# Editing an antibody Fv against a TusA family sulfurtransferase

The target was a sulfurtransferase TusA family protein from Pseudocolwellia sp. AS88.

Target sequence, possibly one domain: MLTFVIVFKSISLYFKEPFKYKVKGGKLAFMLHKYDATNEKCPLPLVKMRVILKKMQTNDKCLISIADKGSKNDIPKYLTQAGYPFSSTVSASGIVELLIENR

Starting Fv, numbered sequentially along each chain: VH: EVHLVESGGALVKPGGSLKLSCAASGFSSHIAGMSWVRQTPDKRLEWVATINSSNGGTYYPDSVKGQFTISRDNAKNTLYLQMSSLKSEDTAMYYCSIELYTDEEYWGQGTSVTVSS VL: DVLMTQTPLSLPVSLGDQASISCKSSQSLLDSNGNNLLEWYLQKPGQSPKLLVYKASNRASGVPDRFSGSGSGTDFTLKISRVEAEDLGTYYCFQNFSDDGAFGGGTKLEIK

This is the structural model for those sequences.
């Protein structure tokens, strides 16, 4: 419990600000929250991702990149159980990128 | 490695129609959008169509709205541009491009369209 | 329509020179989040355009740090601190603020 409270407070200091994503000529559609977790190990990617997901509004999206084996297993499991739509890609180096939509 | 290959460019008469294709491969990140951009003989660039990958929304400048239709076949990773009522002003090299959510952008080498009597 | 004006039309340089290219828009490109929706592209001879800078000042992946974008609102600049032969070609700005996204007319960077 105390560990999660400390992590939540410190996480807000290290996140990149979300921004409006717009394709060429497209109308502004959503805020994109980016999180590069490729240098972090479980449970930190899951904990930080959950903080981001709680901040998301209706049309917001989260793009997360993960390398840690435990996080690659745990994050999709959490998203499925919590009902977040998502898609994944895998790079040649084994980095998993998830595009997560709000539920 | 990302590859975009356009095809379908041709010589057509005014009033004619043409369908361009763009085959995309080699990307390992999520695509945010796919676009067509043309370069006229005087080297000016004009954006002419975009499809948003997340919702399928399509966007056009007023200059080609109602004349061009962009579409995508996700199963084939292929982007299309249906052009109708072609005019001499539509003569250009047509490029396809993709935008990734990682802020990377890739372009093909283009396919040439000439509209002439 | 947002009009995009690039100057100069042609920029002759010697290798190693600093180069500066201007792009001006008829309307502000600053969105409600404080982002300037302006991009810079380089088209080398015989090639397709390639993204150099997005949101006025962010270098795209793989772009050397000798390229820097600056400016806000209606006035934007692309600077090349030391021109190399691979930098020759035509530079275009692109505004993505309006629904009718538009390129500038281009600036050709060439050897004196």
């Amino acid at each position: 419990m105390l560990t999660f409270v400390i992590v939540f407070k410190s996480i807000s200091l290290y996140f990149k600000e979300p921004f409006k994503y717009k394709v060429k000529g497209g109308k502004l559609a959503f805020m994109l929250h980016k999180y590069d977790a490729t240098n972090e190990k479980c449970p930190l990617p899951l904990v930080k991702m959950r903080v981001i997901l709680k901040k998301m509004q209706t049309n917001d999206k989260c793009l997360i990149s993960i390398a840690d084996k435990g996080s690659k297993n745990d994050i999709p499991k959490y998203l499925t159980q919590a009902g977040y739509p998502f898609s994944s890609t895998v790079s040649a180096s084994g980095i998993v990128e998830l595009l997560i939509e709000n539920r | 490695e990302v590859h975009l290959v356009e095809s379908g460019g041709a010589l057509v008469k005014p009033g004619g129609s043409l369908k361009l294709s763009c085959a995309a491969s080699g990307f390992s990140s999520h695509i945010a959008g796919m676009s067509w951009v043309r370069q006229t003989p005087d080297k000016r660039l004009e954006w002419v169509a975009t499809i948003n990958s997340s919702n399928g929304g399509t966007y056009y400048p007023d200059s080609v709205k109602g004349q061009f239709t962009i579409s995508r076949d996700n199963a084939k990773n292929t982007l299309y541009l249906q052009m109708s009522s072609l005019k001499s002003e539509d003569t250009a090299m047509y490029y396809c491009s993709i935008e990734l959510y990682t802020d990377e952008e890739y372009w093909g080498q283009g396919t040439s369209v000439t509209v002439s009597s | 329509d947002v009009l995009m004006t690039q100057t100069p039309l042609s920029l002759p340089v010697s290798l190693g020179d600093q180069a500066s290219i201007s792009c001006k828009s008829s309307q502000s490109l600053l969105d409600s989040n404080g982002n300037n929706l302006l991009e810079w592209y380089l088209q080398k001879p015989g090639q397709s355009p390639k993204l150099l800078v997005y949101k006025a000042s962010n270098r795209a992946s793989g772009v050397p740090d000798r390229f820097s974008g600056s400016g806000s609102g209606t006035d934007f600049t692309l600077k090349i601190s030391r021109v190399e032969a691979e930098d020759l070609g035509t530079y275009y700005c692109f505004q993505n603020f309006s629904d009718d996204g538009a390129f500038g007319g281009g600036t050709k960077l060439e050897i004196k």

All structures and binding effects here are model predictions, and experiments might show something different.

## Trial 1

VH Y101E was combined with VL F94S and F97L. In CDR-H3, Tyr101 had rested against target Tyr21, Phe30, Leu32, Leu63 and Leu99. In CDR-L3, Phe94 had touched target Lys24, and the Phe97 backbone had hydrogen-bonded to target Lys22.

Computed binding fell sharply, and no reliable complex emerged. Putting a charge into a hydrophobic patch was a likely cause, though the VL edits may have contributed.

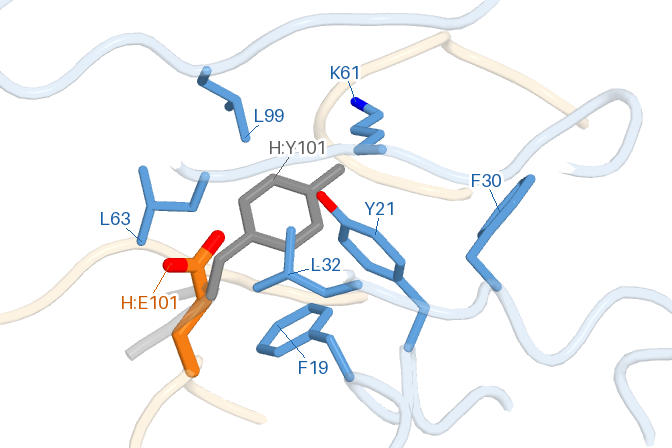
VH Y101E, with the old side chain gray, the new one orange, and target residues including Tyr21, Phe30 and Leu63 blue. Here and below, any dashes link polar atoms that lie close in one sampled model; the text goes by what most predictions agree on, which may be fewer bonds.

## Trial 2

VH S29H, S54N and Y59N came with VL N33D. VH Tyr59, in CDR-H2, had lain against target Gly25 and Gly26. The others had only grazed the target.

Computed binding went up, and this design became the incumbent. VH His29 hydrogen-bonded to target Glu97, and VH Asn54 reached target Lys61. VH Asn59 and VL Asp33 bonded to the target backbone at Gly25 and Lys20, respectively. The added polar contacts probably helped, but no edit could be credited alone.

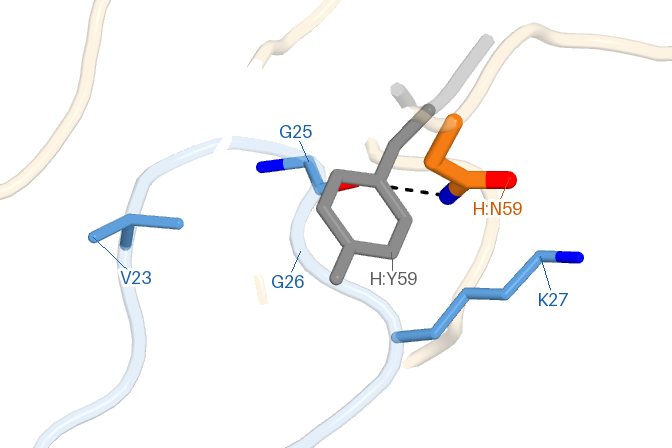
VH Y59N beside target Val23, Gly25, Gly26 and Lys27.

## Trial 3

VH A32I enlarged a CDR-H1 residue that touched target Tyr21, while VL L37Y changed a CDR-L1 residue with no steady partner.

The variant was predicted to bind much more weakly. VH Ile32 added target Val23 and Phe30, and VL Tyr37 met target Lys22. However, VH Glu99 lost its hydrogen bond to target Tyr21, and VH Asp103 its salt bridge to target Lys34. The extra bulk may have displaced useful neighbours.

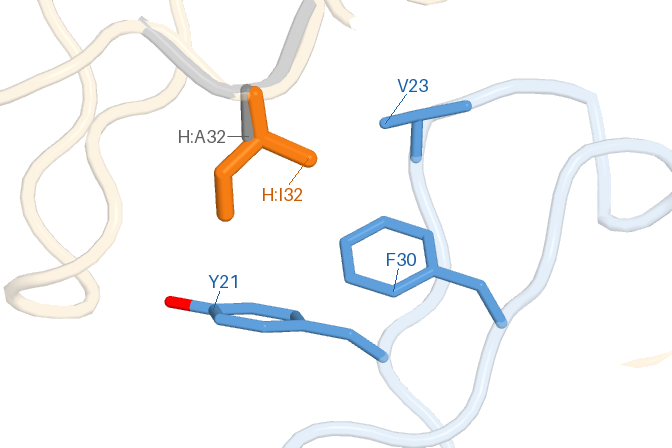
VH A32I beside target Tyr21, Val23 and Phe30.

## Trial 4

VH N52D changed a CDR-H2 residue that skimmed target Val23 and Leu28. VH Y101F removed the hydroxyl from the ring in the hydrophobic patch.

Predicted to bind more tightly, this design became the incumbent. VH Phe101 kept the ring's contacts and regained target Leu32, which had slipped away in trial 2. VH Asp52 had no steady partner. A less polar ring plausibly suited the patch, although the edits were not separated.

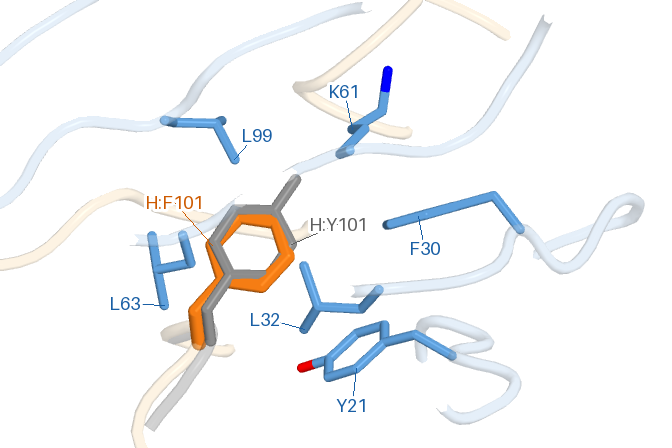
VH Y101F among target Tyr21, Phe30, Leu32, Leu63 and Leu99.

## Trial 5

VH E99D and F101L shrank CDR-H3 side chains. Glu99 had hydrogen-bonded to target Tyr21 and the Lys24 backbone, while Phe101 had filled the hydrophobic patch.

Computed binding went down. VH Asp99 formed a salt bridge with target Lys24 but left Tyr21 and Val23, and VH Leu101 missed target Phe30 and Leu32. Reach seemed to matter even when charge and hydrophobic character were preserved.

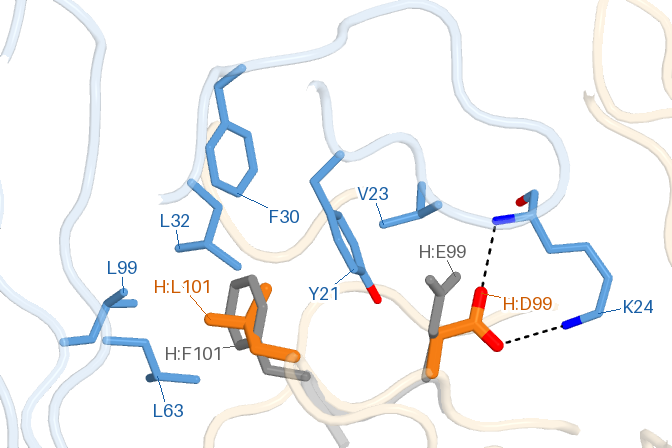
VH F101L and E99D near target Tyr21, Lys24, Phe30 and Leu32.

## Trial 6

VH H30N accompanied VL N96P and D99K. VH His30 had hydrogen-bonded to target Ser87 and Glu97 and nestled against their strands. VL Asn96 had bonded to the target backbone at Lys22, Val23 and Gly25, a loop that VL Asp99 only brushed.

Predicted binding dropped steeply, leaving no dependable pose. Proline lacks both asparagine's amide and a backbone NH, so it may have broken the grip on that loop. Losing the histidine could also have mattered.

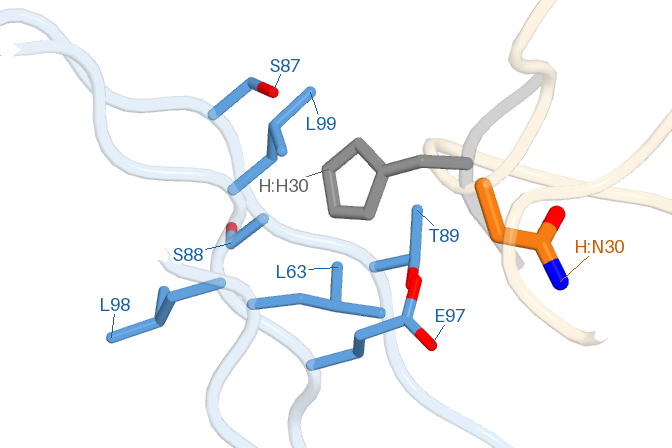
VH H30N, overlaid on the incumbent's pose, near target Ser87, Thr89 and Glu97.

## Trial 7

VH A32P was joined by VL F97G and G101A. VH Ala32 had touched target Tyr21. In CDR-L3, Phe97 had bonded to target Lys22 through its backbone, and Gly101 had lacked a steady contact.

Computed binding rose, making this the incumbent. VH Pro32 still touched target Tyr21, while VL Gly97 and Ala101 made only glancing contact. Elsewhere, VL Glu39 gained a salt bridge to target Lys24, and the VH Asn54 backbone bonded to target Lys61. The edited residues' own contacts did not explain the gain; altered loop shape might.

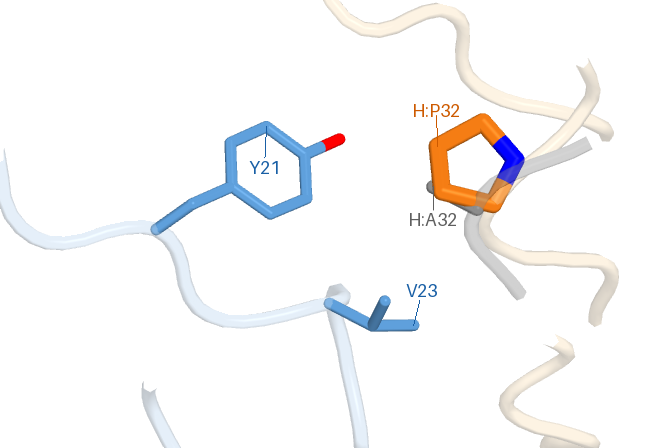
VH A32P beside target Tyr21 and Val23.

## Trial 8

The edits were VH T102N with VL L37R and D100N. VH Thr102 had skimmed target Lys34 and VL Leu37 target Lys22, while VL Asp100 had no regular partner.

Computed binding was essentially unchanged, so the incumbent stayed. The new side chains remained peripheral. Target Lys20 gained a salt bridge with VL Asp31 but lost its bond to VL Asp33, possibly an even trade.

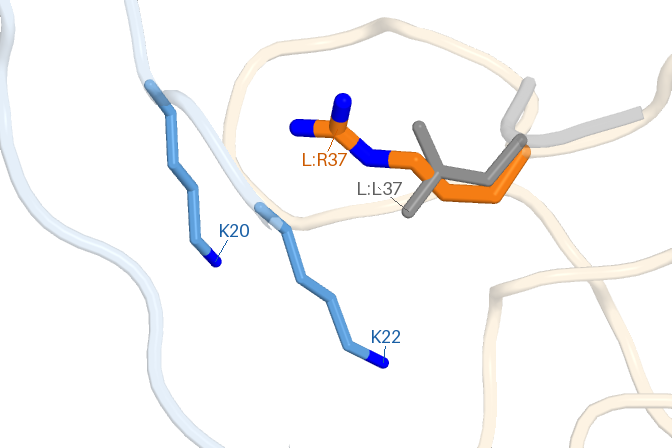
VL L37R near target Lys20 and Lys22.

## Trial 9

VH D52F and E99F came with VL L37A and F94V. VH Asp52 had by now settled against target Val23, and VH Glu99 had linked target Tyr21 and Lys24. VL Leu37 had grazed target Lys22, and VL Phe94 had flanked target Lys24.

Much weaker binding was predicted, with no trustworthy pose. Bulky rings may have crowded the target loop, and phenylalanine could not supply the glutamate's hydrogen bonds.

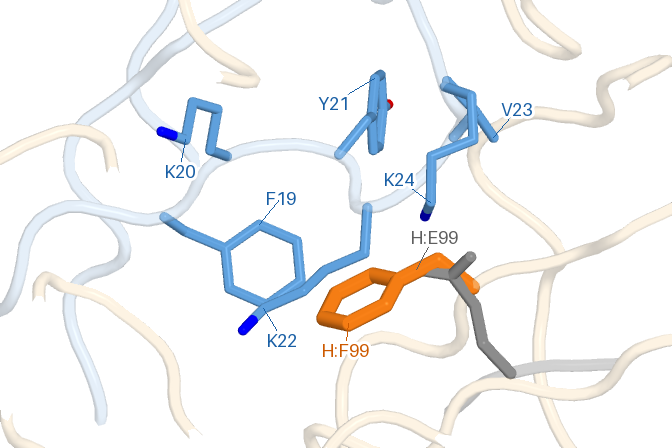
VH E99F beside the target stretch from Phe19 to Lys24.

## Trial 10

VH P32Y, E99V and E105P were made together. Pro32 had touched target Tyr21, Glu99 had bonded to target Tyr21 and Lys24, and Glu105 had formed a salt bridge with that lysine.

Computed binding plunged, and the complex could not be placed reliably. Removing acidic groups around target Lys24 was a plausible cause, as was crowding by VH Tyr32.

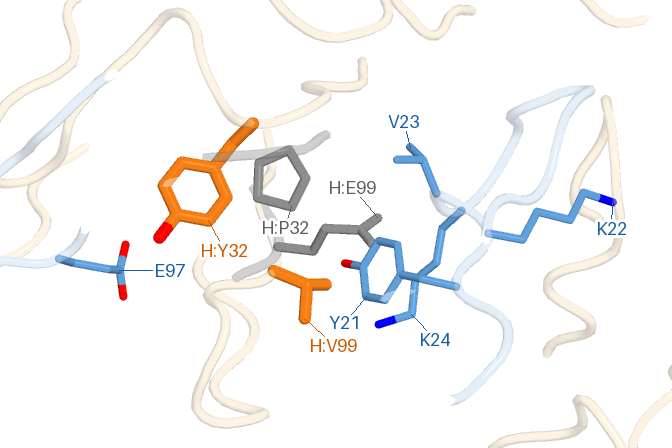
VH E99V and P32Y, overlaid on the incumbent's pose, near target Tyr21, Val23 and Lys24.

## Trial 11

VH H30I and F101Y were paired with VL N96P. The old residues had held, respectively, the target's Ser87 and Glu97 strands, its hydrophobic patch and its Lys22 to Gly25 loop.

This design was predicted to bind far more weakly and had no convincing pose. As in trial 6, replacing VH His30 and VL Asn96 together probably removed hydrogen bonds at separate anchor points.

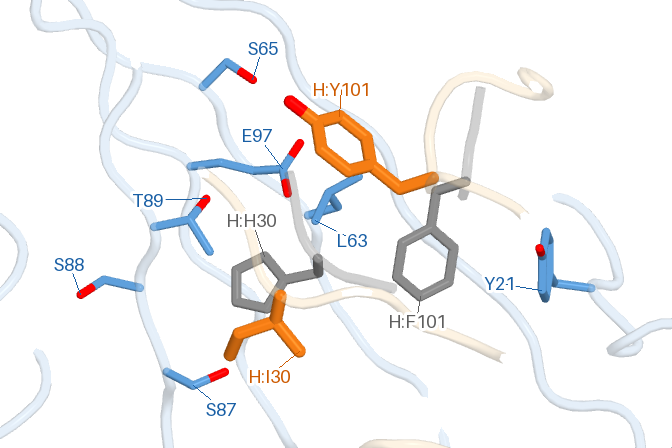
VH H30I and F101Y, overlaid on the incumbent's pose, near target Tyr21, Leu63, Ser87 and Glu97.

## Trial 12

VH H29S, H30I and N54Y accompanied VL S32D. Both histidines had hydrogen-bonded to target Glu97, VH Asn54 had touched target Phe30 and Lys61, and VL Ser32 had bonded to target Lys20.

Computed binding declined. VH Ser29 scarcely reached the target, and VH Ile30 stayed on the strands without side-chain hydrogen bonds. Broader packing by VH Tyr54 and a salt bridge from VL Asp32 to target Lys20 apparently did not compensate.

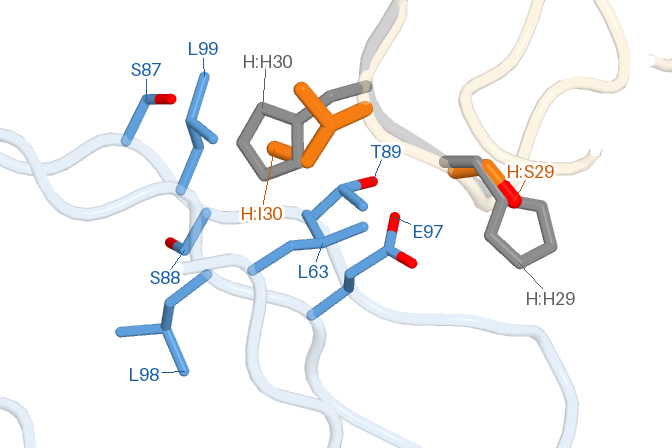
VH H30I and H29S near target Ser87, Thr89 and Glu97.

## Trial 13

VH H29R and H30V replaced the same histidines at target Glu97. VL S32W and L37A changed residues that had bonded to target Lys20 and brushed target Lys22, respectively.

The prediction was for weaker binding. VH Arg29 made no salt bridge with target Glu97 despite its charge, VH Val30 retained only target Glu97 and Leu99, and VL Trp32 leaned on target Lys20. The histidines' lost hydrogen bonds again offered a likely explanation.

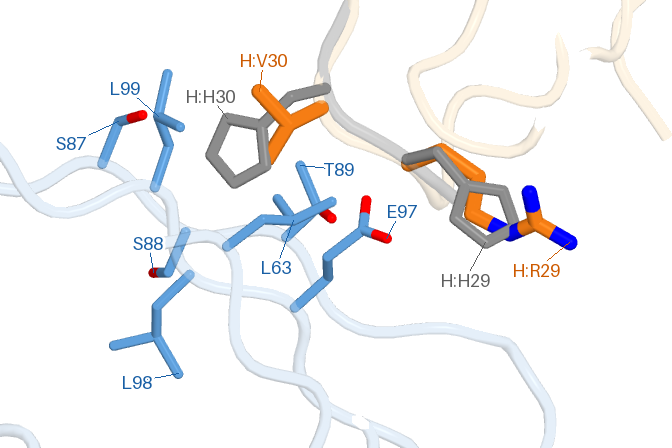
VH H30V and H29R near target Ser87, Glu97 and Leu99.

## Trial 14

VH D103N neutralized a CDR-H3 residue by then without a steady partner, and VL L37R replaced the leucine skimming target Lys22.

Computed binding held about level, and the incumbent remained. VH Asn103 stayed unengaged. VL Arg37 bonded to the backbone of target Lys20 and VL Asp31 paired with its charge, but VL Asp33 lost its bond there. Contacts seemed to be exchanged without net benefit.

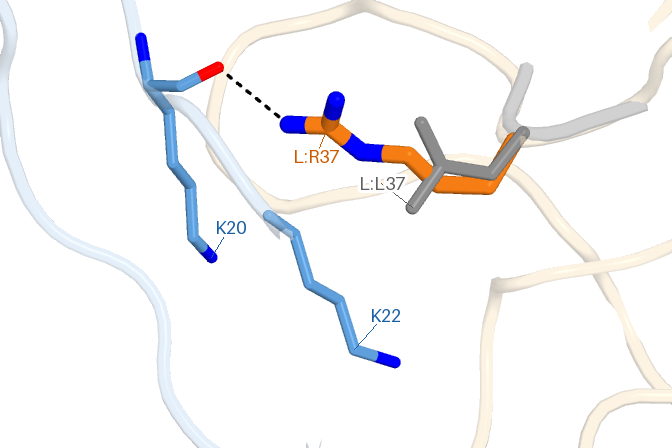
VL L37R beside target Lys20 and Lys22.

## Trial 15

VH T50V, T58R and L100I came with VL S32N. VH Thr50 had hydrogen-bonded to the target Lys24 backbone, and VH Thr58 had grazed target Lys27. The VH Leu100 backbone had bonded to target Tyr21, and VL Ser32 to target Lys20.

A large fall in computed binding followed, without a reliable structure. Valine resembles threonine in shape but lacks its hydroxyl, so that lost bond was one possible cause among several.

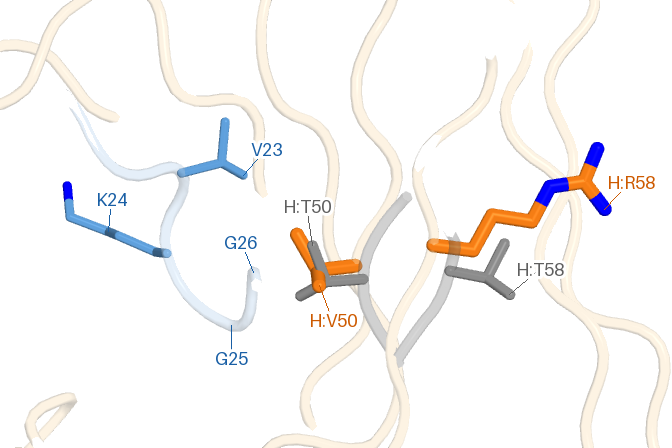
VH T50V and T58R, overlaid on the incumbent's pose, near target Val23 to Gly26.

## Trial 16

VH H30I was combined with the reversions VH N59Y and F101Y. His30 had bonded to target Ser87 and Glu97, Asn59 had bonded to target Gly25, and Phe101 had occupied the hydrophobic patch.

The variant was predicted to bind more weakly. VH Ile30 and Tyr59 packed without their predecessors' side-chain hydrogen bonds, probably the main cost, while VH Tyr101 matched phenylalanine's contacts. Trial 11, with VL N96P in place of VH N59Y, had suffered more, suggesting that the proline was especially disruptive.

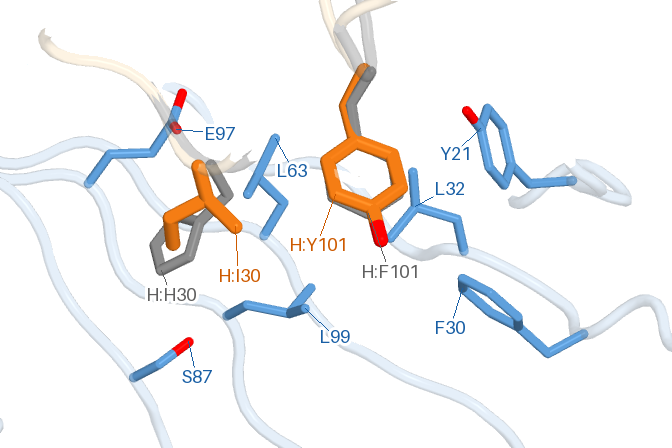
VH H30I and F101Y near target Tyr21, Phe30, Ser87 and Glu97.

## Trial 17

VL L37R and D100N were tried together. Leu37 had lightly touched target Lys22, and Asp100 had made no lasting contact.

Predicted binding hardly moved, and the incumbent was kept. VL Arg37 bonded to the target Lys20 backbone, VL Asp31 formed a salt bridge with that lysine, and VL Asn100 stayed free. Competition from water may have made these added contacts worth little.

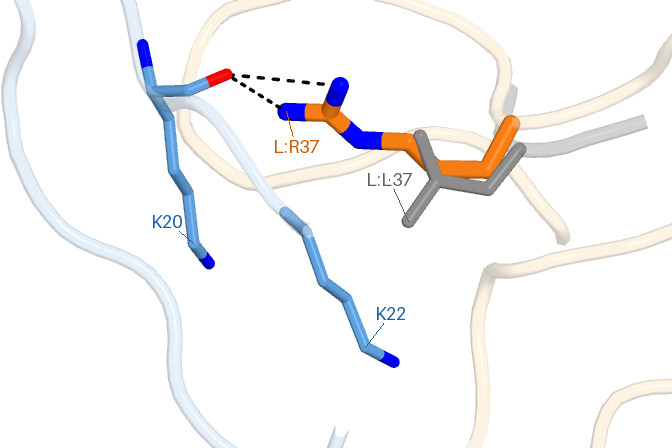
VL L37R with target Lys20 and Lys22.

## What this target wants from a binder

The best design arose in trial 7 and was predicted to bind far more tightly than the start. It carried VH S29H, A32P, N52D, S54N, Y59N and Y101F, with VL N33D, F97G and G101A.

Final sequence: VH: EVHLVESGGALVKPGGSLKLSCAASGFSHHIPGMSWVRQTPDKRLEWVATIDSNNGGTNYPDSVKGQFTISRDNAKNTLYLQMSSLKSEDTAMYYCSIELFTDEEYWGQGTSVTVSS VL: DVLMTQTPLSLPVSLGDQASISCKSSQSLLDSDGNNLLEWYLQKPGQSPKLLVYKASNRASGVPDRFSGSGSGTDFTLKISRVEAEDLGTYYCFQNGSDDAAFGGGTKLEIK

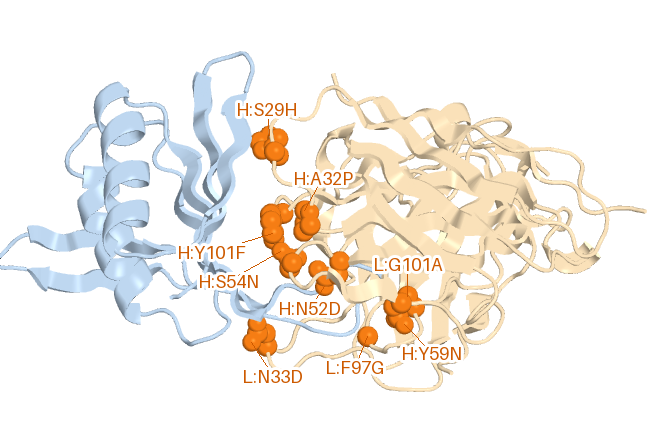
The final complex, with the target pale blue, the binder pale orange and side chains that differ from the start as orange spheres.

Because edits came in groups, individual preferences remained inferences. The predictions favored an aromatic ring at VH 101, phenylalanine in the best design, against the target patch around Tyr21, Phe30 and Leu63. They favored histidines at VH 29 and 30 for hydrogen bonding to the target's Ser87 and Glu97 strands, and a compact residue at VH 32.

Along the target's Lys22 to Gly25 loop, they favored polar side chains able to bond to its backbone: VH Thr50, Asn59 and Glu99, and VL Asn96. Target Lys24 was further held by the acidic VH Glu105 and VL Glu39 and the ring of VL Phe94.

The predictions argued against charge or a smaller side chain at VH 101, bulk at VH 32, proline at VL 96, and nonpolar replacements at VH 30, 50 or 99. Further contacts around target Lys20 brought no evident gain.